Side-chain chemistry of a minibinder against a Urinicoccus UPF0102 protein

A surface that mixes exposed hydrocarbon with charge poses a double problem: a binder has to cover the greasy side chains without stranding polar groups away from water. The site studied here, on UPF0102 protein NCTC13150_00934 from Urinicoccus, was of this kind, with leucines and aromatic rings lying among acidic residues and the backbone of a strand. All structures and outcomes below came from computational prediction, and none was measured in an experiment.

The target sequence was: MNHISFGARGEEIAANYLSNLGYKILRRNYKNSIGELDIIALDGITLVVVEVKTRKNDRYGHAFEAVHESKQRKIKDTTLLFLQEEGNRFLECRFDVIEVYPYREKQCNHFIDAFW

The starting minibinder, of 94 residues, was: MTERVVVVAMYDGRRGVARLFAYDEDDFRRGRLDRPRGTWTATFDARGNPTIDVDADDPRTLRVLREFYPLFLPAFRAVPRRRKLLYARTVTLR

Backbone model:
């Protein structure tokens, strides 16, 4: 039996959610010399970098937990190198957060344009 | 053979703010982005008129930012106000 970490299960759920919305998944678990990105996708012509936060502790009604500023900066910098490697063929960019609750009926809370 | 910088462009059309940063290529690739060699910031008012602030550590970097930003200024004005742009481009210093 393959070990799938709790976070990897959450990322799979988030990727399926995005695909069902019509996003095109470009990369998962992308890494470069600066850092890593959970999901890189297209929403039409917009490049969407998605940070996935998987929640095992499932308190209902819990407010969105913002991505800490230092993590936001790391994600942006990692994305910048990705864009340069891709020849800047993506002009529009957006940063989303998806909170995943694997054990609930509604598994994904999607926060569009969560930070910049 | 020649010295290169990475020009990072960030634009938030809803806020009307465009920024350019110039980094040493090595610093950029290693994620050492806390000390750019130069910065260019444009804040656009409701009529699309920019207020511009430019600062650079050396004359060649200043020249790159001055040459680079006019290429962006028409594009920034043409981008829908709800859009955000992010990209990075390597530029050879002359």
């Amino acid at each position: 039996m393959n070990h799938i970490s709790f976070g990897a299960r959450g990322e799979e759920i988030a990727a399926n959610y995005l695909s069902n919305l019509g996003y095109k998944i470009l990369r998962r678990n992308y890494k470069n010399s600066i850092g890593e990105l959970d999901i890189i996708a297209l929403d039409g012509i917009t490049l969407v970098v998605v940070e996935v936060k998987t929640r095992k502790n499932d308190r209902y009604g819990h407010a969105f937990e913002a991505v800490h500023e230092s993590k936001q900066r790391k994600i942006k910098d990692t994305t910048l190198l990705f864009l340069q490697e891709e020849g800047n063929r993506f002009l529009e960019c957006r940063f989303d957060v998806i909170e995943v609750y694997p054990y609930r009926e509604k598994q994904c809370n999607h926060f569009i344009d969560a930070f910049w | 053979m020649t010295e290169r910088v990475v020009v990072v462009a960030m634009y938030d059309g809803r806020r009307g703010v465009a920024r350019l940063f110039a980094y040493d290529e090595d610093d950029f690739r290693r994620g050492r982005l806390d000390r750019p060699r130069g910065t260019w910031t444009a804040t656009f008012d409701a009529r699309g008129n920019p207020t511009i602030d430019v600062d650079a550590d050396d004359p060649r970097t200043l020249r790159v930012l001055r040459e680079f930003y006019p290429l962006f200024l028409p594009a920034f004005r043409a981008v829908p106000r709800r859009r955000k742009l992010l990209y990075a481009r390597t530029v050879t210093l002359r």

In the starting model, the binder's fifth strand ran beside the target's Leu91, Glu92 and Cys93, while its first strand and first helix met the target's Trp116, Leu80 and Leu81. A script chose the swaps, and each round was built on and compared with the current lead, the best design up to that point.

Round 1 introduced R83L/K84G/L86F, and the predicted effect was negative. Binder Arg83 had formed a salt bridge with target Glu92. Binder Lys84 had formed another with Asp113, besides resting on Trp116 and making a backbone hydrogen bond with Cys93, and binder Leu86 had nestled among Thr79, Leu80, Leu83, Cys93 and Phe95. The variant could not be placed reliably. Lost charges, a more flexible strand or an oversized ring could each have been responsible.

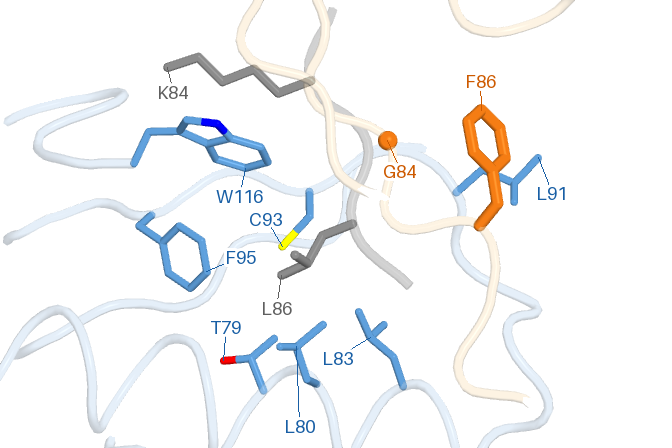
L86F and K84G, overlaid on the earlier pose near target Leu83, Cys93, Phe95 and Trp116, with old side chains gray, new ones orange and target residues blue. Dashes in these pictures mark polar contacts in a single prediction; a bond that most other predictions lack is treated as absent in the text.

In round 2, K84R left predicted binding about the same. Arginine kept the salt bridge to target Asp113, the contact with Trp116 and the backbone bond to Cys93. Either long, positively charged side chain apparently served, so the lysine stayed.

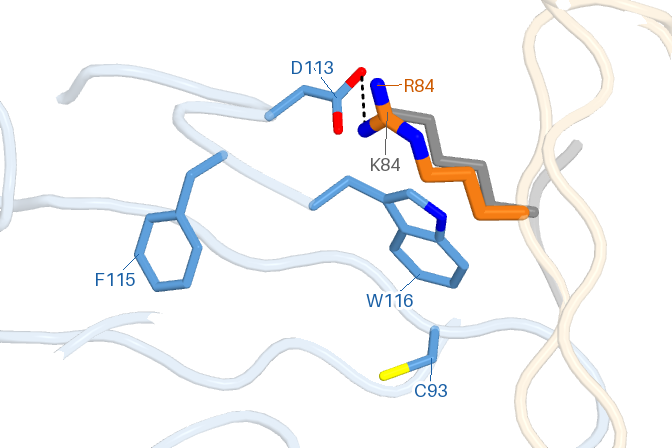
K84R beside target Cys93, Asp113, Phe115 and Trp116.

F28H, in round 3, was predicted to impair binding. Phe28, in the binder's first helix, had lain against target Leu80 and Leu81, and with histidine there the model found no dependable arrangement. The smaller, more polar ring was probably a poor cover for these leucines.

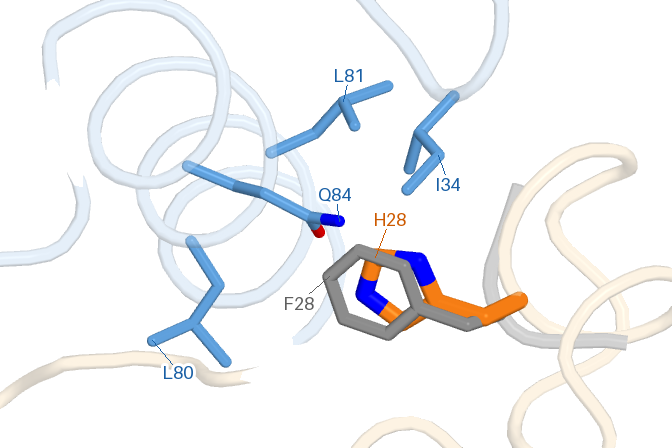
F28H with target Ile34, Leu80, Leu81 and Gln84.

Round 4 tested L86E and gave a poorer predicted binder. No trustworthy complex emerged, so the glutamate's contacts were unknown. The binder's leucine had occupied a largely nonpolar pocket around target Leu80, Leu83 and Phe95, where a carboxylate would presumably have lost its water without gaining a countercharge.

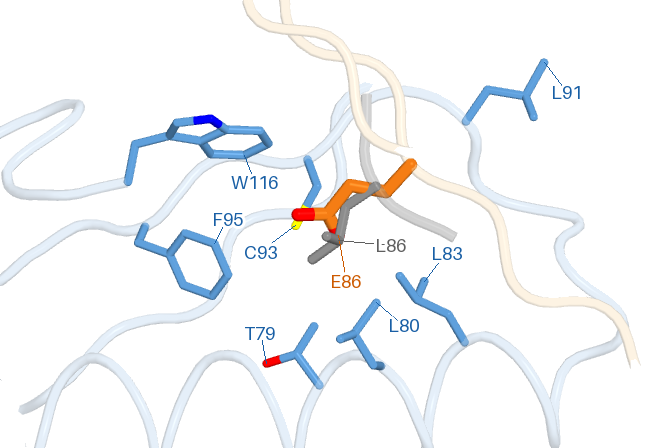
L86E, overlaid on the earlier pose among target Thr79, Leu80, Leu83, Cys93 and Phe95.

With Y87Q in round 5, the modelled interaction got stronger, and this design became the current lead. Glutamine, in the binder's fifth strand, touched target Asn88 just as tyrosine had, while neighbouring binder Leu85 lost its close contact with Leu91 and Glu92. A flexible amide may have suited the polar asparagine better than a bulky ring, although the contacts did not account for the gain.

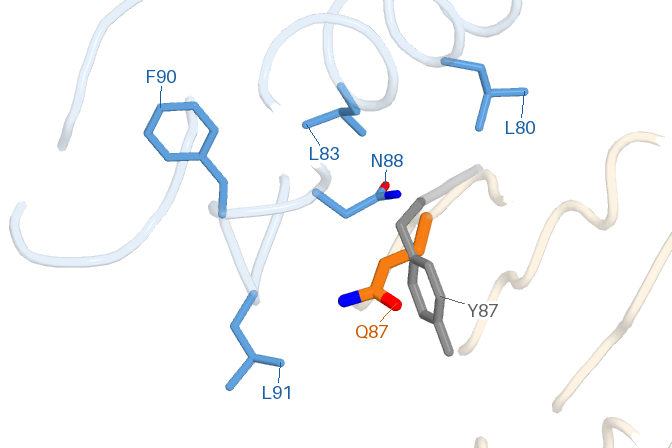
Y87Q near target Leu83, Asn88, Phe90 and Leu91.

Round 6 made L85A, which was predicted to improve binding and was carried forward. Binder Leu85 had by then only grazed target Leu91 and Trp116, whereas alanine sat snugly against Leu91. Binder Val79 also reached Leu91, and binder Leu86 gained a backbone hydrogen bond with it. Trimming the side chain seemed to let the two backbones draw closer.

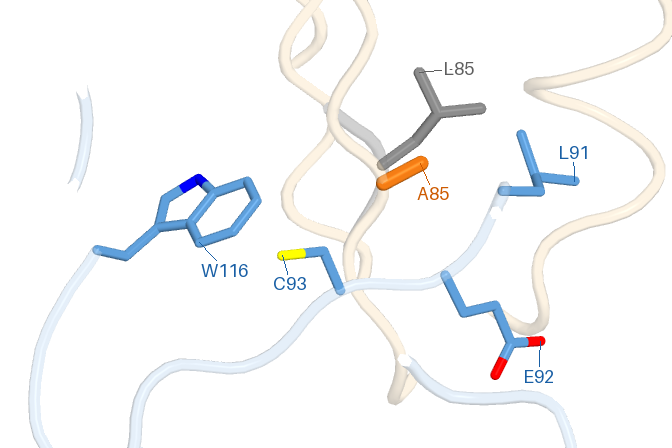
L85A beside target Leu91, Glu92, Cys93 and Trp116.

V8W/R83T/K84V, in round 7, had a strongly negative predicted effect. Binder Val8 had touched target Leu80, Arg83 had engaged Glu92 and hydrogen-bonded to Thr46, and Lys84 had paired with Asp113. The variant had no credible placement. Tryptophan may have crowded Leu80, and neither threonine nor valine could form a salt bridge, but these causes could not be separated.

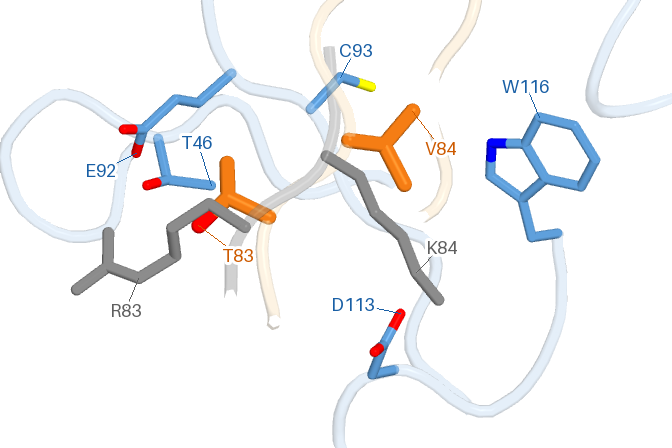
K84V and R83T with target Thr46, Glu92, Cys93, Asp113 and Trp116.

Round 8 applied K84R to the current lead, with a neutral predicted effect. The links to target Cys93, Asp113 and Trp116 all persisted, so the trimmed strand appeared to accept either basic residue. The swap was not kept.

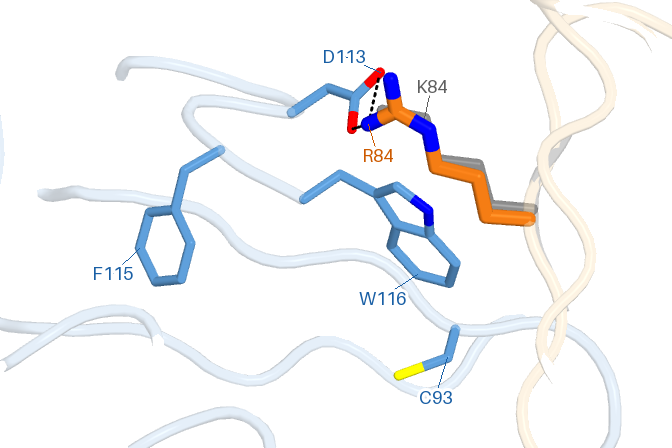
K84R among target Cys93, Asp113, Phe115 and Trp116.

In round 9, V8T left the modelled interaction essentially unchanged and was set aside. Threonine, branched like valine and similar in size, still met target Leu80 from the binder's first strand, and binder Leu86 picked up a contact with Trp116. The position evidently tolerated a hydroxyl group.

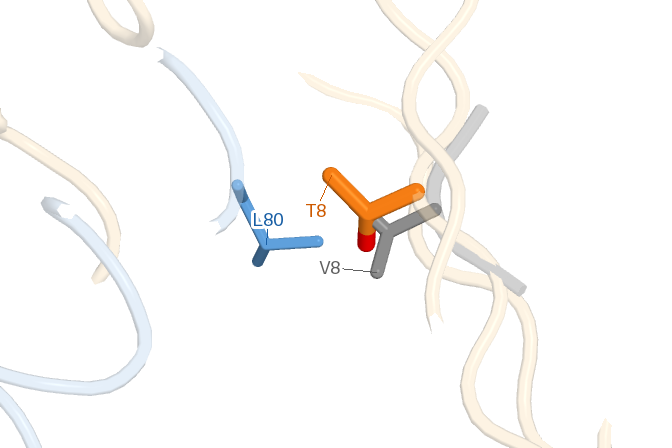
V8T next to target Leu80.

R14Q, in round 10, made no appreciable difference to predicted binding. Arg14, in a binder loop, had only brushed target Asp113, and glutamine made no lasting contact. So peripheral a charge probably contributed little, and the current lead stood.

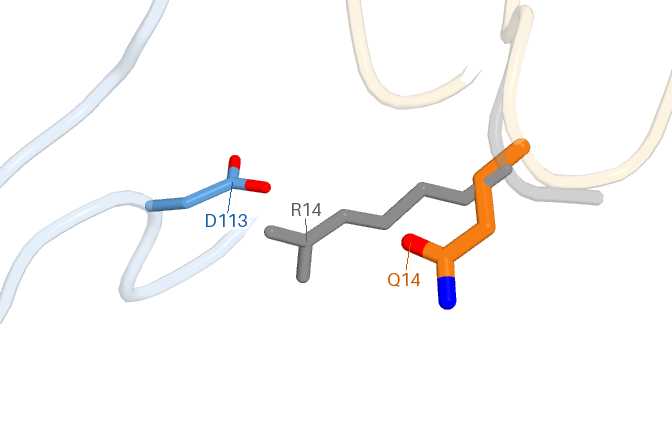
R14Q near target Asp113.

Round 11 combined M10Q/R83F/A85L and gave a comparable predicted binder, which was not adopted. Binder Gln10 lay on target Trp116 as methionine had. Phe83 gave up the salt bridge to Glu92 and the hydrogen bond to Thr46, but leaned on Leu91 and Glu92. With leucine back at binder position 85, the Val79 contact and the Leu86 backbone bond to target Leu91 disappeared, and Leu86 exchanged its Cys93 contact for one with Trp116. New nonpolar contact may have offset the losses; in this combination, at least, the Glu92 salt bridge was dispensable.

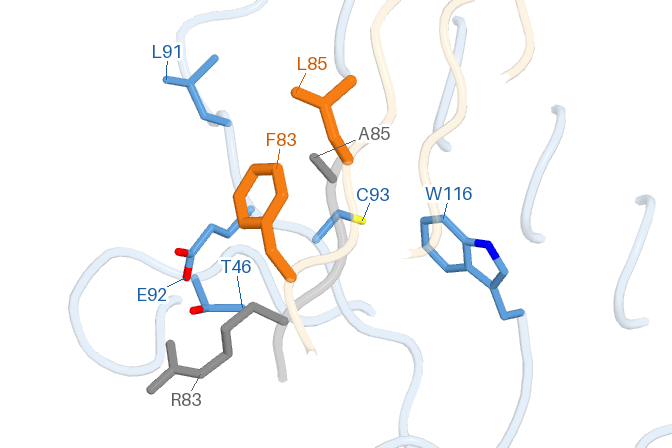
R83F and A85L with target Thr46, Leu91, Glu92, Cys93 and Trp116.

With P80H in round 12, the modelled interaction got weaker. Binder Pro80 had made only glancing contact with target Glu92 and histidine made none that lasted, although binder Leu86 gained Trp116. The contacts explained little. Proline restricts the backbone, and it may have shaped the loop leading into the fifth strand.

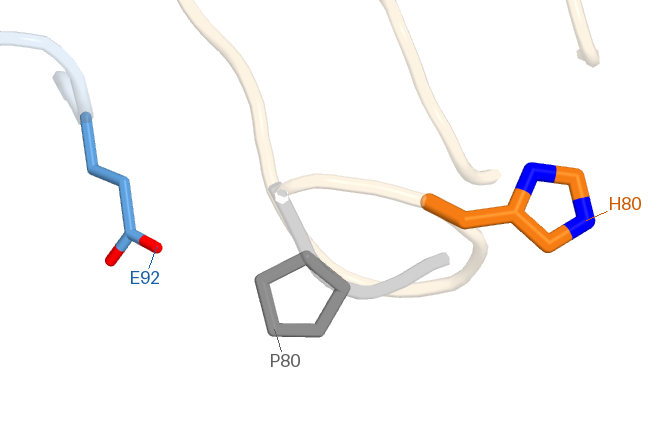
P80H near target Glu92.

Round 13 brought F28V/L33A/A85S and yielded a much poorer predicted binder. Binder Phe28 had covered target Leu80 and Leu81, Leu33 had rested on Asp77, and Ala85 had met Leu91. The variant's position on the target was uncertain. Shrinking two hydrophobic side chains while adding a hydroxyl beside Leu91 plausibly eroded the nonpolar interface, though no one swap could be blamed.

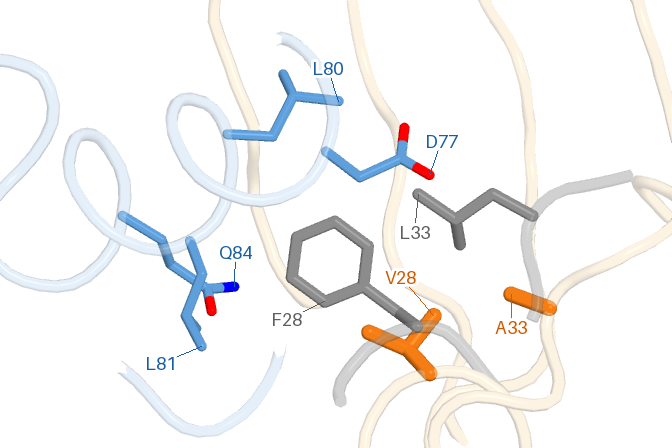
F28V and L33A, overlaid on the earlier pose by target Asp77, Leu80, Leu81 and Gln84.

For V8T/F21K/N49E, in round 14, the predicted effect was positive, and all three swaps entered the current lead. Binder Thr8 maintained the contact with target Leu80, while binder Ala88 gained Leu80 and Leu86 gained Trp116. Binder positions 21 and 49, in the second and fourth strands, had no persistent target contact before or after. Since V8T alone had been neutral, the new charged residues may have acted indirectly, through the binder's fold or overall electrostatics, alone or together with the threonine.

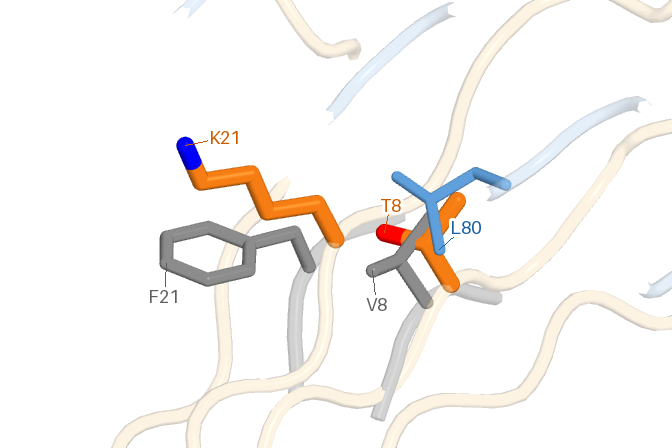
V8T and F21K, with target Leu80.

Round 15 returned to K84R, and predicted binding again held level. Arginine reproduced lysine's interactions with target Cys93, Asp113 and Trp116, and its larger charged group brought no evident advantage. Lysine was retained.

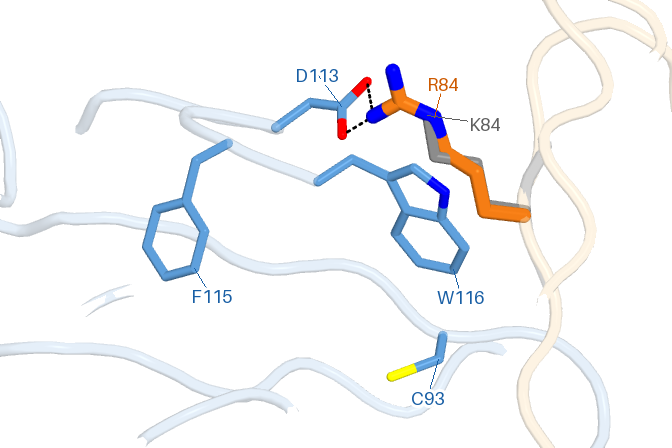
K84R alongside target Cys93, Asp113, Phe115 and Trp116.

P80F, in round 16, was predicted to impair binding. Phenylalanine found no stable partner in place of proline's light touch on target Glu92. Binder Val79 lost target Leu91 and Ala88 lost Leu80, while Met10 gained Lys76. That both a polar and a nonpolar ring had fared worse suggested that proline mattered for the conformation of this binder loop.

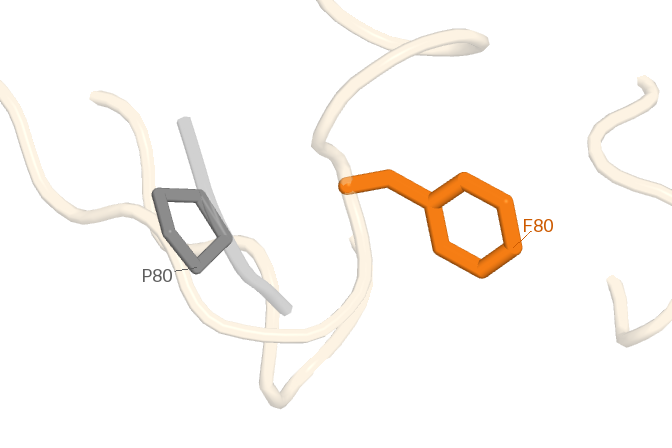
P80F, with the old binder overlaid on the new pose and no target residue close enough to be drawn.

Round 17 introduced M10A/D34E/L71R and produced a better predicted binder, which took over as the current lead. Binder Met10 had lain against target Trp116, whereas alanine scarcely reached it. Binder positions 34, in a loop, and 71, in the second helix, made no sustained target contact with either residue. The contacts did not explain the gain, and no single swap could be credited, but a large side chain at position 10 was apparently unnecessary.

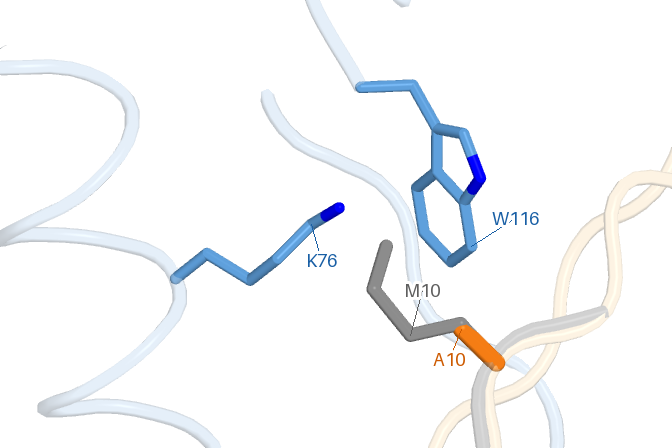
M10A near target Lys76 and Trp116.

In round 18, Y11P/F28Y/L33M made the modelled interaction far weaker. Binder Tyr11 had skimmed target Trp116, Phe28 had covered Leu80 and Leu81, and Leu33 had lain on Asp77. The variant could not be positioned with any certainty. Proline removes a backbone hydrogen-bond donor and may have disrupted the first strand, tyrosine may have pushed a hydroxyl against the leucines, and methionine altered the shape presented to Asp77. Their shares remained unresolved.

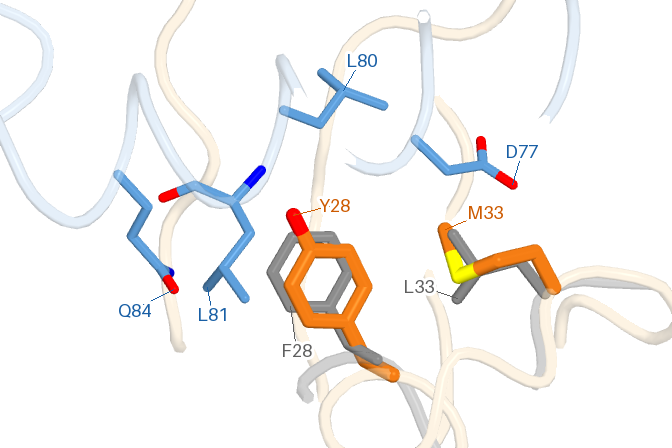
F28Y and L33M, overlaid on the earlier pose by target Asp77, Leu80, Leu81 and Gln84.

The best design overall was that of round 17, carrying V8T/M10A/F21K/D34E/N49E/L71R/L85A/Y87Q. It was a far better predicted binder than the starting design, and its interface was modelled with confidence.

Its sequence was: MTERVVVTAAYDGRRGVARLKAYDEDDFRRGRLERPRGTWTATFDARGEPTIDVDADDPRTLRVLREFYPRFLPAFRAVPRRRKALQARTVTLR

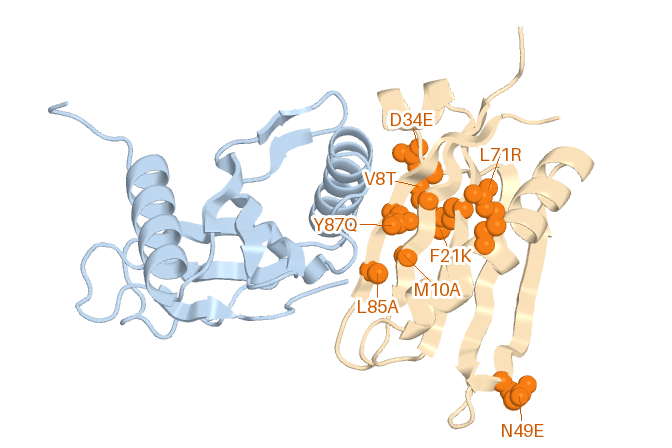
The final complex, with the target pale blue, the binder pale orange and side chains that differ from the start shown as orange spheres.

Taken together, the predictions favored a binder that laid a strand along the target and covered the adjacent leucines. Backbone hydrogen bonds joined binder Lys84, Leu86 and Ala88 to target Cys93, Leu91 and Asn88. On that strand, the models favored lysine or arginine at 84 for Asp113 and Trp116, a small alanine at 85 against Leu91, leucine at 86 in the pocket of Leu80, Leu83, Cys93 and Phe95, and glutamine over tyrosine at 87. Binder Arg83 paired with Glu92, although phenylalanine was tolerated there in one combination. Elsewhere, the predictions favored phenylalanine at binder position 28 over target Leu80 and Leu81, accepted valine or threonine at 8, and preferred proline at 80. The single swaps argued against a negative charge at 86, histidine at 28, and histidine or phenylalanine at 80. Less certainly, since the evidence came from combined swaps, the predictions disfavored removing both positive charges at 83 and 84, replacing Leu33, and placing tryptophan at 8 or proline at 11.